# Fitting a nanobody to a helical face of tubulin-specific chaperone A

How does a binder grip a surface where oily side chains lie among charged and polar ones? Covering the oily groups is favorable, but a buried polar group gives up water and needs a new partner. This helical site on tubulin-specific chaperone A, from Teratosphaeriaceae, poses that problem to a 122-residue nanobody. Every structure and binding effect described here is computed rather than measured.

Target sequence: MLRPPSSTPRTQGLRPLVHRIVKAKEMAPGKQSKVHALIAKAKARFAAKKRENNLAQQATDLIFVAHSINDQIQKAIVEAQNLVVSARDNPHPTDPPPRDPLFSPPKDAPLAGSERRRLAYNAVVDRYRSVQDNMRVLQERVTSFQEDVKKLKAVHVPAKKMRKVDHDVEALENACGNMDVAMLKLAAEIGEAKRAAT

Starting nanobody: QVQLVESGGGLVQPGGSLRLSCAASGFTSDDYNMGWYRQAPGKQRELVARFSKYTKNLYADSVKGRFTISGDNAKNTVYLQMNSLKPEDTAVYYCNAVELGRGGFFSYRSYWGQGTQVTVSS

Co-folded model of the target and the binder:
């Protein structure tokens, strides 16, 4: 998982309540119970703030990963398109002369042009499979993130924070949709490249 | 050894401009992506911009329209052009590179520069 190098622990939010706790110890039992309720409420708010910060970091990481996966998809599309162009521009790549069956080729002889095209095609297919695996992992993490967003909304988060979270959810959904569309294009380009390189 | 060398930070008045550069060396392939993060005092480090060779660049909402990321693949260098600078842009700016691994999992290595200070004040 990609992360910036640091984060700051959060311990704020309890200081005003500590002042109230000291005064409450000199009060009737009913007022002490009210102060304990305030302490519990402050602790809940502090925990919710910590979860908001964790969600913001998760969203940033997921958006970056989605951007990186899209870049990989586009790289694979370009690689597949280059194979098609190369095959169209040079349909009969130069191969080594036929070998005498009694002779071993040199150990480091260059690959035949047709074999180089096949290896390049296989590399595109390998990238496609890697992208599929990365998209599967990303979807699992996005689902987990969406569940965490639901939990945060259930505890009544301030409206400003909810707009940021909603924006991040929308950005992730759009990125996932864009990846799905790009994968359809990549599959078509791989099909074209297969016919060209094999 | 992978190294990221940042330059271009400094002091500038509000409304001014700066251009940050980050030169990468030591990568064994071109399967890496570069970008910029920043960290203001008392705040978490945040993404600013990410350069893409094949898709649209990514920008934080707070900098869209004012900052432009670009790259020179021949020099393994990315640039961050920062225009219309505001006091809120004051931070240490870090170059980041992520080298994507092979396989079916998020297998990557992340590298960070030393940071360059950008200060926007009268």
């Amino acid at each position: 998982m990609l992360r910036p190098p640091s984060s700051t622990p959060r311990t704020q939010g309890l200081r005003p309540l500590v002042h109230r706790i000291v005064k409450a110890k000199e009060m009737a039992p009913g007022k002490q119970s009210k102060v304990h309720a305030l302490i519990a409420k402050a602790k809940a708010r502090f925990a919710a703030k910590k979860r908001e910060n964790n969600l913001a970091q998760q969203a940033t990481d997921l958006i970056f990963v989605a951007h990186s996966i899209n870049d990989q998809i586009q790289k694979a599309i370009v690689e597949a398109q280059n194979l098609v162009v190369s095959a169209r521009d040079n349909p009969h790549p130069t191969d080594p002369p036929p070998r005498d069956p009694l002779f071993s080729p040199p150990k480091d002889a260059p690959l035949a042009g047709s074999e180089r095209r096949r290896l390049a095609y296989n590399a595109v297919v390998d990238r496609y499979r890697s992208v599929q695996d990365n998209m599967r992992v990303l979807q699992e993490r996005v689902t987990s993130f969406q569940e965490d967003v639901k939990k945060l909304k259930a505890v009544h988060v301030p409206a400003k924070k909810m707009r940021k979270v909603d924006h991040d959810v929308e950005a992730l959904e759009n990125a996932c949709g864009n990846m799905d569309v790009a994968m359809l294009k990549l599959a078509a380009e791989i099909g074209e490249a297969k016919r060209a390189a094999t | 050894q992978v190294q990221l060398v940042e330059s271009g930070g400094g002091l500038v008045q509000p409304g001014g401009s700066l251009r940050l550069s980050c030169a990468a060396s030591g990568f064994t392939s071109d399967d890496y992506n570069m970008g910029w993060y920043r960290q203001a005092p008392g705040k978490q480090r945040e993404l600013v911009a990410r350069f893409s060779k094949y898709t649209k660049n990514l920008y934080a909402d707070s900098v869209k329209g004012r900052f432009t990321i670009s790259g020179d693949n021949a020099k393994n260098t990315v640039y961050l052009q920062m225009n219309s600078l505001k006091p809120e842009d004051t931070a240490v700016y870090y170059c980041n590179a992520v080298e994507l691994g092979r396989g079916g999992f998020f297998s990557y290595r992340s590298y960070w520069g030393q940071g360059t200070q950008v200060t926007v004040s009268s």

Numbering is sequential along each chain and follows no antibody scheme. Residues belong to the binder unless marked as the target's. Each variant is made from and compared with the template, the best design so far.

## 1. Tyr54 to Asn, Tyr108 to Phe

What do Tyr54 to Asn and Tyr108 to Phe do to predicted affinity?

Result: They lower it sharply, and the starting design remains the template.

In the template, Tyr54 of CDR2 rests against target Asp71, Gln74 and Lys75, and its backbone hydrogen-bonds to that aspartate. Tyr108 of CDR3 touches target Met1 and Leu2. The variant has no reliable placement, and this comparison cannot separate the two changes.

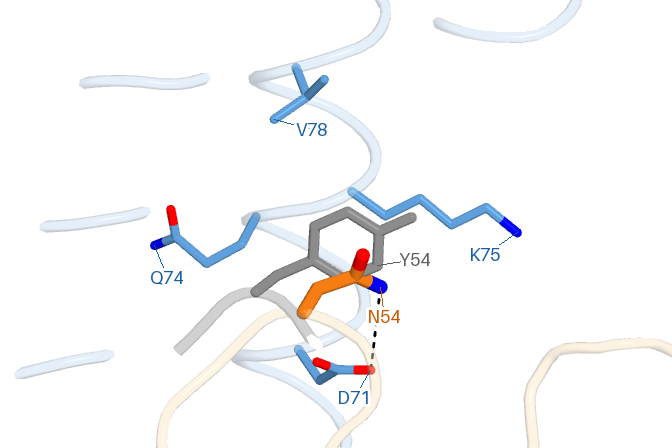
Tyr54 to Asn near target Asp71, Gln74 and Lys75, with the old side chain gray, the new one orange and target residues blue. Dashes in these pictures mark polar contacts in a single prediction; the description keeps to bonds found in a majority of the models.

## 2. Phe51 to Trp, Phe106 to Ile

In modelled binding, is Phe51 to Trp with Phe106 to Ile an improvement or a regression?

Result: A large regression, so neither is kept.

Phe51 of CDR2 only grazes target His67, while Phe106 of CDR3 lies against target Asn134 and Val137. No convincing complex forms afterward. Either added bulk at 51 or the missing ring at 106 could be responsible.

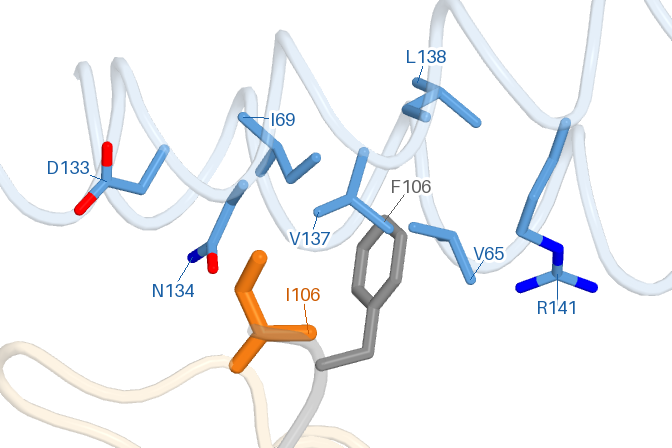
Phe106 to Ile, with target Asn134 and Val137.

## 3. Asn57 to Tyr

Would Asn57 to Tyr be expected to raise or lower binding?

Result: Lower it greatly, most likely. The template stays.

This CDR2 asparagine scarcely reaches target His67, yet the tyrosine variant cannot be placed with confidence. So faint a contact does not explain the loss.

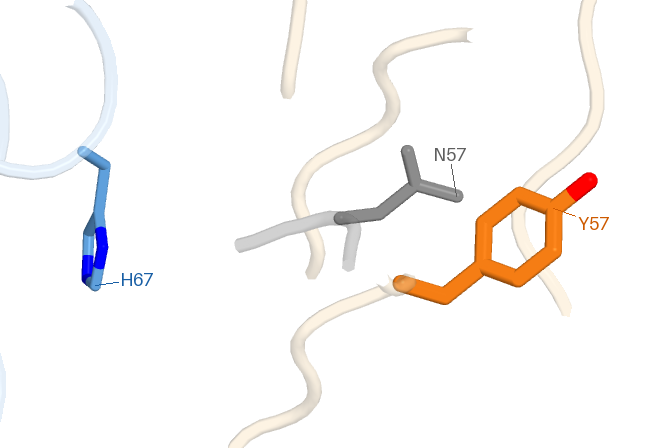
Asn57 to Tyr, with target His67.

## 4. Tyr54 to Asn, Ser110 to Gly

How do Tyr54 to Asn and Ser110 to Gly affect recognition of the target?

Result: Predicted recognition suffers badly, and both are dropped.

The ring against target Asp71, Gln74 and Lys75 is removed again, along with a CDR3 serine that brushes target Leu2. The binder finds no dependable position. Suspicion falls on the change shared with variant 1, though glycine could also loosen CDR3.

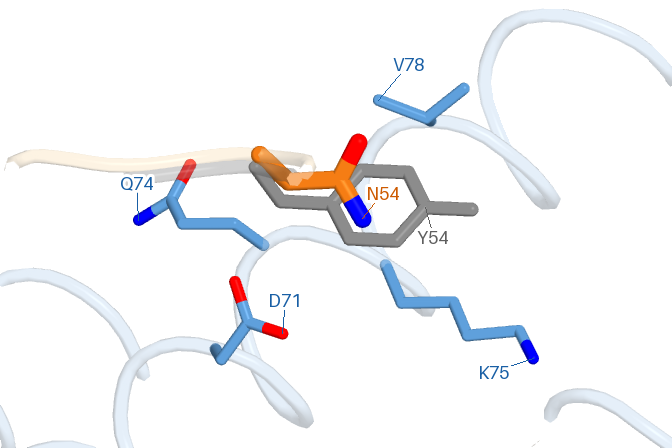
Tyr54 to Asn, laid onto the earlier design's pose near target Asp71, Gln74 and Lys75.

## 5. Tyr54 to Trp, Phe106 to Met

What do Tyr54 to Trp and Phe106 to Met do to computed affinity?

Result: They lower it steeply, leaving the template unchanged.

Tryptophan brings a larger ring to the spot by target Gln74 and Lys75, and flexible methionine replaces the ring on target Asn134 and Val137. No trustworthy arrangement emerges. A poorer fit at either position is plausible.

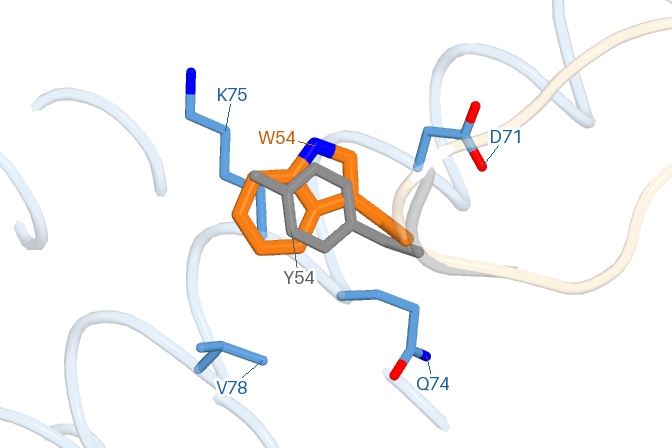
Tyr54 to Trp, with target Asp71, Gln74 and Lys75.

## 6. Tyr108 to Phe

Is Tyr108 to Phe alone an improvement or a regression in predicted binding?

Result: An improvement, and this variant becomes the template.

The tyrosine touches target Met1 and Leu2, whereas the phenylalanine settles against target Val65, Asn134 and Val137. Without its hydroxyl, the ring probably suits this largely nonpolar patch better. Framework Tyr37 also gains contact with target Phe64, and Thr55 adds a hydrogen bond to target Asp71, while Phe106 leaves target Val137. Variant 1 differs from this design only by Tyr54 to Asn, which implicates that change in its loss.

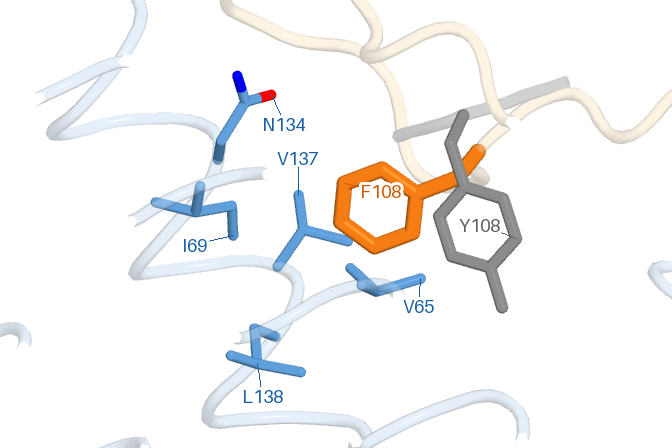
Tyr108 to Phe near target Val65, Asn134 and Val137, with the old binder laid onto the new pose.

## 7. Tyr54 to Phe

Would Tyr54 to Phe be expected to strengthen or weaken binding?

Result: Most likely weaken it severely, so Tyr54 stays.

Phenylalanine retains the ring that meets target Asp71, Gln74 and Lys75, yet the complex becomes uncertain. The hydroxyl seems to matter, but the contacts do not show why, since Tyr54's hydrogen bond comes from its backbone.

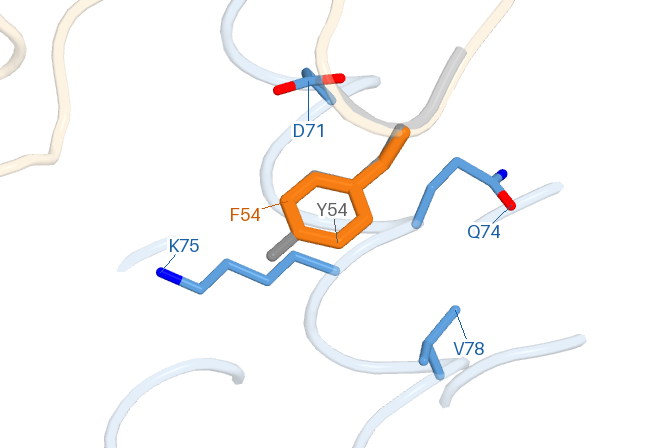
Tyr54 to Phe, with target Asp71, Gln74 and Lys75.

## 8. Asp31 to Ser

Could you explain the effect of Asp31 to Ser on recognition?

Result: Modelled recognition suffers greatly, and the change is discarded.

Asp31 of CDR1 forms salt bridges with target Lys75 and Arg127. Neutral serine merely skims target Gln72 and Arg127. Lost charge pairing is the likely cause, and a new hydrogen bond from Arg50 to target His67 does not compensate.

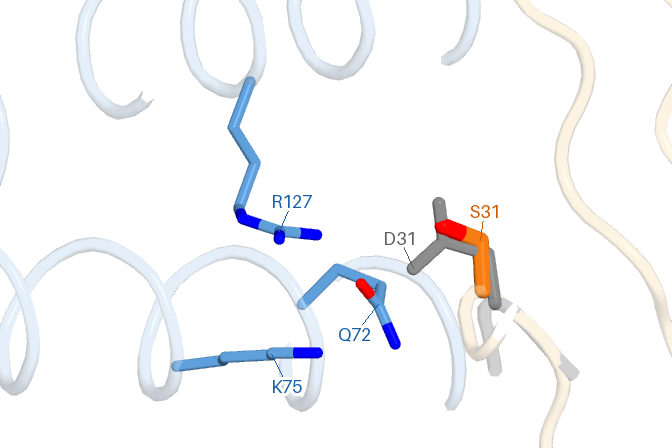
Asp31 to Ser, with target Gln72, Lys75 and Arg127.

## 9. Ser110 to Arg

What does Ser110 to Arg do to predicted affinity?

Result: It raises it. Arg110 joins Phe108 in the template.

The serine lies against target Leu2. Arginine instead rests on target Asp61 and hydrogen-bonds to its backbone, while Tyr37 trades contact with target Thr60 for a hydrogen bond to the same aspartate. Longer reach probably helps, and positive charge may suit this acidic neighbor, although Arg110 shows no salt bridge.

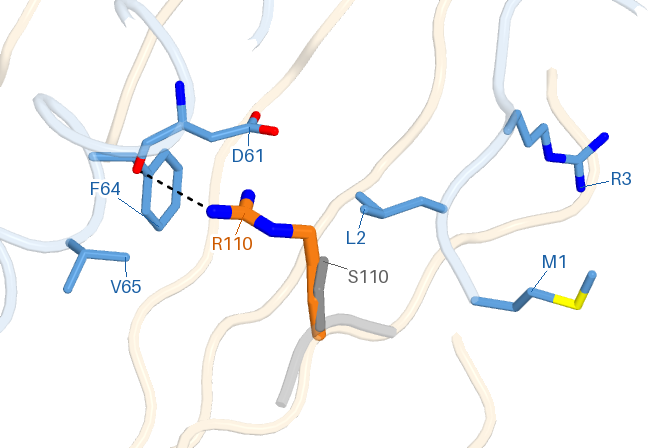
Ser110 to Arg, with target Leu2, Asp61 and Phe64.

## 10. Tyr54 to Gly, Thr55 to Ser

In computed binding, is Tyr54 to Gly with Thr55 to Ser a step forward or back?

Result: A long step back. The template stands.

Thr55 of CDR2 touches target Asn70 and Gln74 and hydrogen-bonds to target Asp71. The variant loses this residue's methyl group and the neighboring Tyr54 ring, and has no credible placement. Reduced packing and a floppier loop could both contribute.

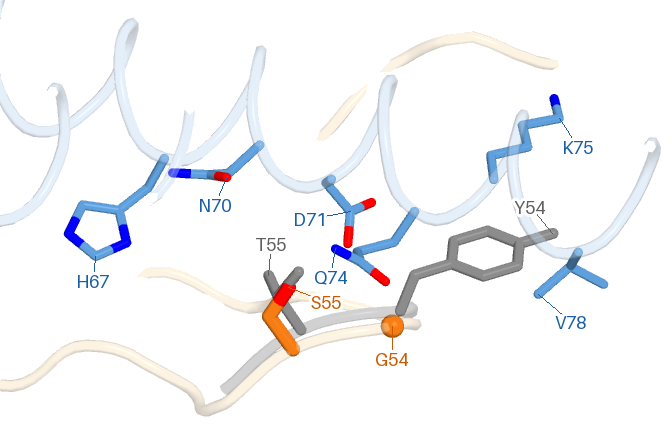
Tyr54 to Gly and Thr55 to Ser, laid onto the earlier design's pose near target Asn70, Asp71 and Gln74.

## 11. Leu100 to Asp, Phe106 to Tyr

Would Leu100 to Asp with Phe106 to Tyr be expected to raise or lower binding?

Result: Lower it by a wide margin, most likely. Neither is kept.

Leu100 of CDR3 nestles against target Ser68, Ile69 and Gln72, whereas Phe106 now has no lasting contact. The variant does not dock reliably. Burying a charge in leucine's place is a plausible cost, but that change is not tested alone.

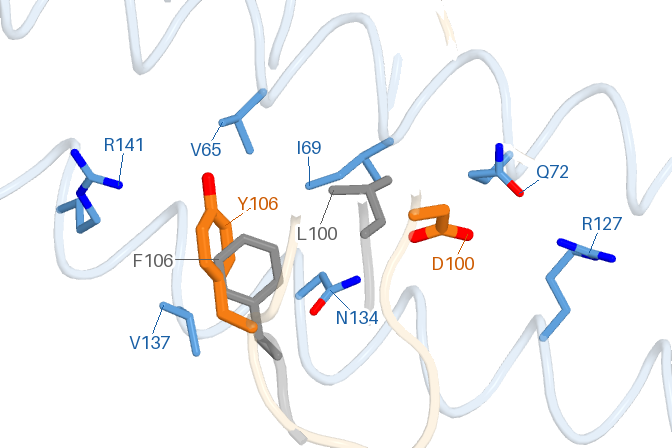
Leu100 to Asp and Phe106 to Tyr, with target Ile69, Gln72 and Val137.

## 12. Tyr54 to Gln, Leu100 to Ser

How does recognition respond to Tyr54 to Gln with Leu100 to Ser?

Result: It is predicted to suffer heavily, so the template holds.

Polar side chains replace both the ring by target Gln74 and Lys75 and the leucine by target Ile69. No clear binding mode remains, perhaps because CDR2 and CDR3 lose packing together.

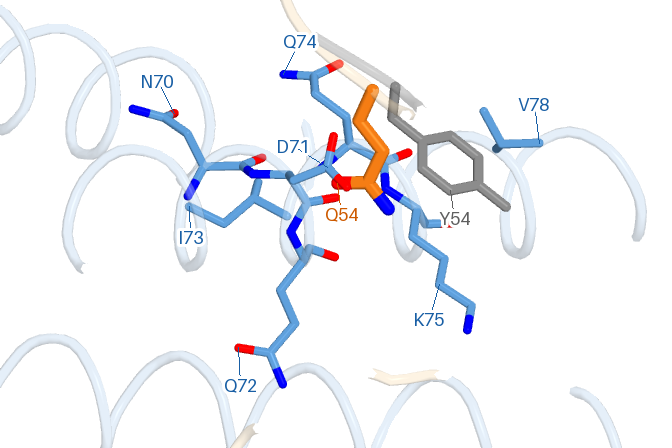
Tyr54 to Gln, laid onto the earlier design's pose near target Asp71, Gln74 and Lys75.

## 13. Gly103 to Leu

What does Gly103 to Leu do to modelled affinity?

Result: Nothing meaningful, and the template keeps its glycine.

Gly103 of CDR3 has no persistent partner, while leucine reaches target Arg129. An added contact need not be useful; this one may be too exposed to contribute much.

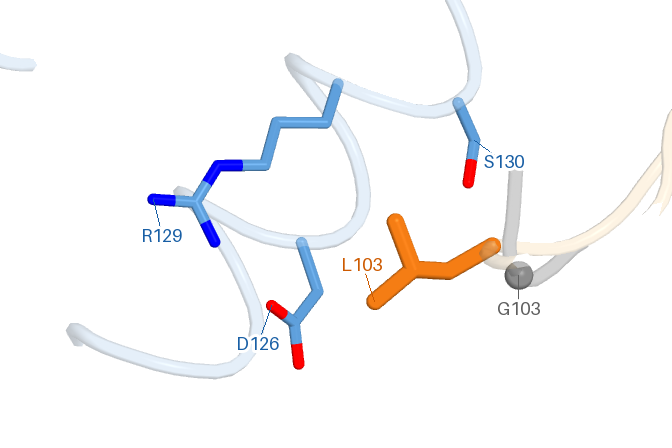
Gly103 to Leu, with target Asp126, Arg129 and Ser130.

## 14. Arg50 to Gln, Arg102 to Gly

In predicted binding, is Arg50 to Gln with Arg102 to Gly an improvement or a regression?

Result: An improvement. Both enter the template.

Arg50 of CDR2 lies across target Phe64, His67 and Ser68, hydrogen-bonding to the serine and the histidine's backbone. Glutamine keeps the serine bond and the phenylalanine contact, and now bonds to the backbone of target Phe64. A neutral amide may be easier to bury here. In CDR3, Arg102 only brushes target Ser130, and glycine makes no stable contact. Either change could supply the gain.

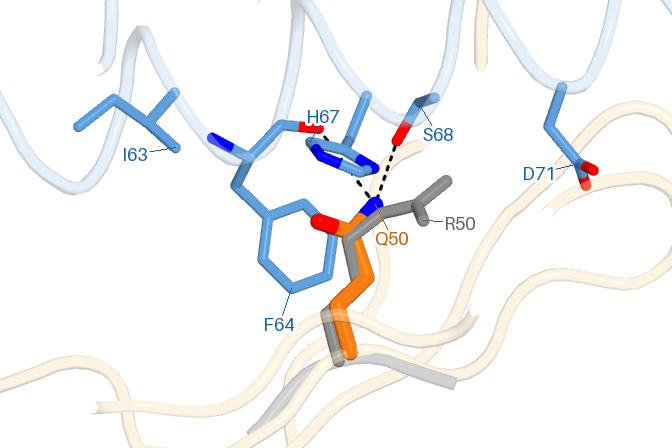
Arg50 to Gln, with target Phe64, His67 and Ser68.

## 15. Ser52 to Tyr, Tyr54 to Ser

Would Ser52 to Tyr with Tyr54 to Ser be expected to raise or lower binding?

Result: Most likely lower it drastically. The swap is not kept.

Ser52 of CDR2 sits just within reach of target His67 and Asp71. Moving the tyrosine there leaves the binder's position unresolved. Crowding at 52, lost packing at 54, or both could account for this.

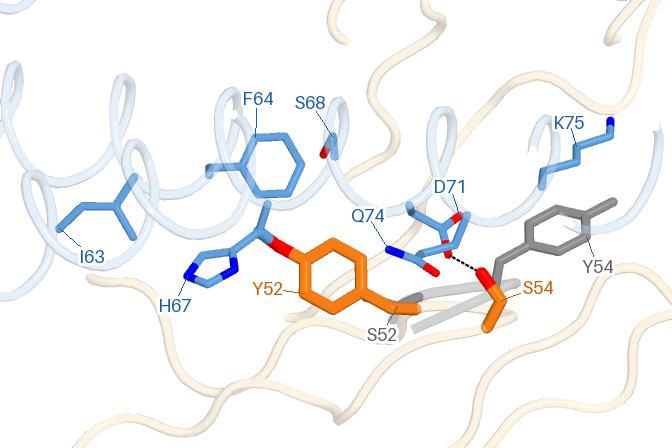
Ser52 to Tyr and Tyr54 to Ser, with target His67, Asp71 and Lys75.

## 16. Tyr54 to Glu

Can you help me understand what Tyr54 to Glu does to recognition?

Result: Computed recognition suffers severely, and tyrosine stays.

Glutamate could in principle pair with target Lys75, but no well-defined complex appears. It lacks tyrosine's hydroxyl-bearing ring, which this position seems to favor, and may also repel target Asp71.

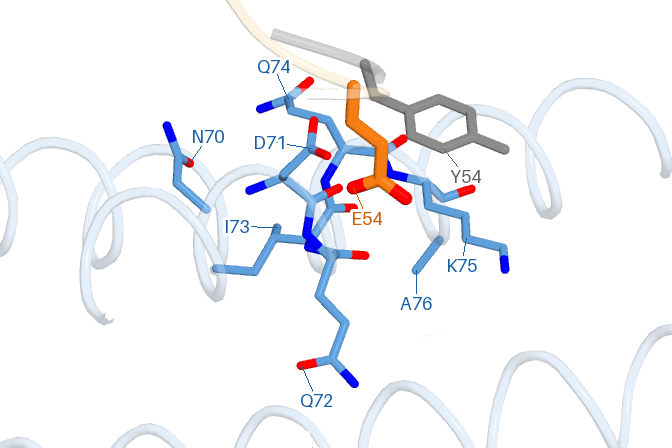
Tyr54 to Glu, laid onto the earlier design's pose near target Asp71, Gln74 and Lys75.

## 17. Asp30 to Lys, Thr55 to Ile

What do Asp30 to Lys and Thr55 to Ile do to expected affinity?

Result: They lower it sharply, and both are dropped.

Asp30 of CDR1 forms a salt bridge with target Lys75, which lysine would tend to repel. Isoleucine lacks the hydroxyl that Thr55 offers target Asp71. Either loss might explain why the variant has no secure placement.

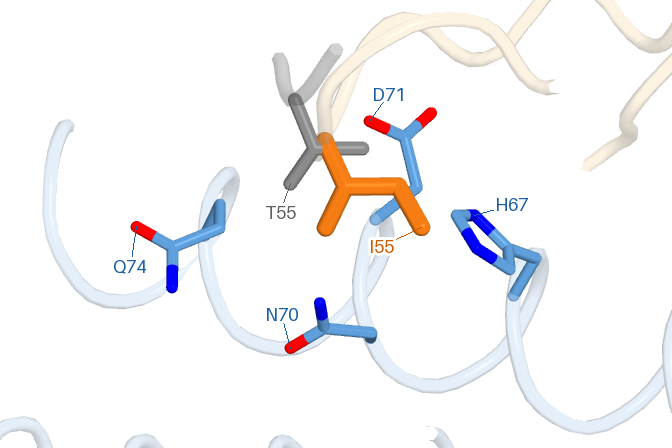
Thr55 to Ile, laid onto the earlier design's pose near target Asn70, Asp71 and Gln74.

## 18. Arg110 to Phe

In modelled binding, is Arg110 to Phe an improvement or a regression?

Result: Neither; it performs on par, and Arg110 stays.

Phenylalanine gives up the hydrogen bond to the backbone of target Asp61 but touches both that residue and target Val65. Asn96 gains contact with target Phe64, while Arg45 loses its salt bridge to target Asp61 and Leu47 leaves target Thr60. These trades may cancel, suggesting that reach matters more than charge at 110.

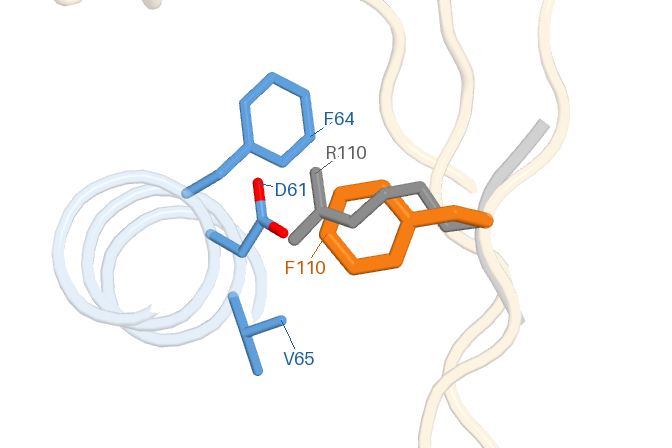
Arg110 to Phe, with target Asp61, Phe64 and Val65.

## Which design is best overall?

Variant 14 is best, carrying Arg50 to Gln, Arg102 to Gly, Tyr108 to Phe and Ser110 to Arg. It is predicted to bind far better than the start, with a confidently modelled interface.

Final nanobody: QVQLVESGGGLVQPGGSLRLSCAASGFTSDDYNMGWYRQAPGKQRELVAQFSKYTKNLYADSVKGRFTISGDNAKNTVYLQMNSLKPEDTAVYYCNAVELGGGGFFSFRRYWGQGTQVTVSS

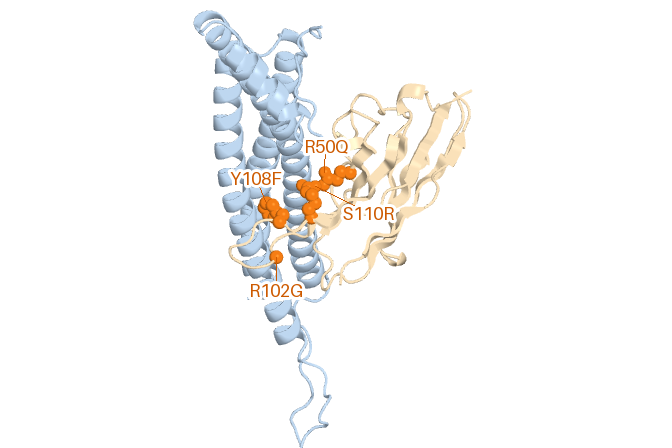
The whole final complex, with the target pale blue, the binder pale orange and side chains that differ from the start as orange spheres.

## What does this target want from a binder?

The predictions favor acidic side chains at 30 and 31 facing target Lys75, with Asp31 also reaching target Arg127. They favor Tyr54 and Thr55 around target Asp71, where even phenylalanine cannot replace the tyrosine. Hydrophobic Leu100 and Phe108 cover target Ile69, with the ring extending to target Val65, Val137 and Leu138.

Gln50 and framework Tyr37 and Leu47 meet target Phe64, and a large side chain at 110, either arginine or phenylalanine, suits the surface by target Asp61. The preferences at 30, 50, 55 and 100 are less certain because they rest on paired changes.

The predictions argue against replacing Tyr54, removing the charge at 31, putting tyrosine at 57 or restoring the hydroxyl at 108, and more tentatively against making 100 polar.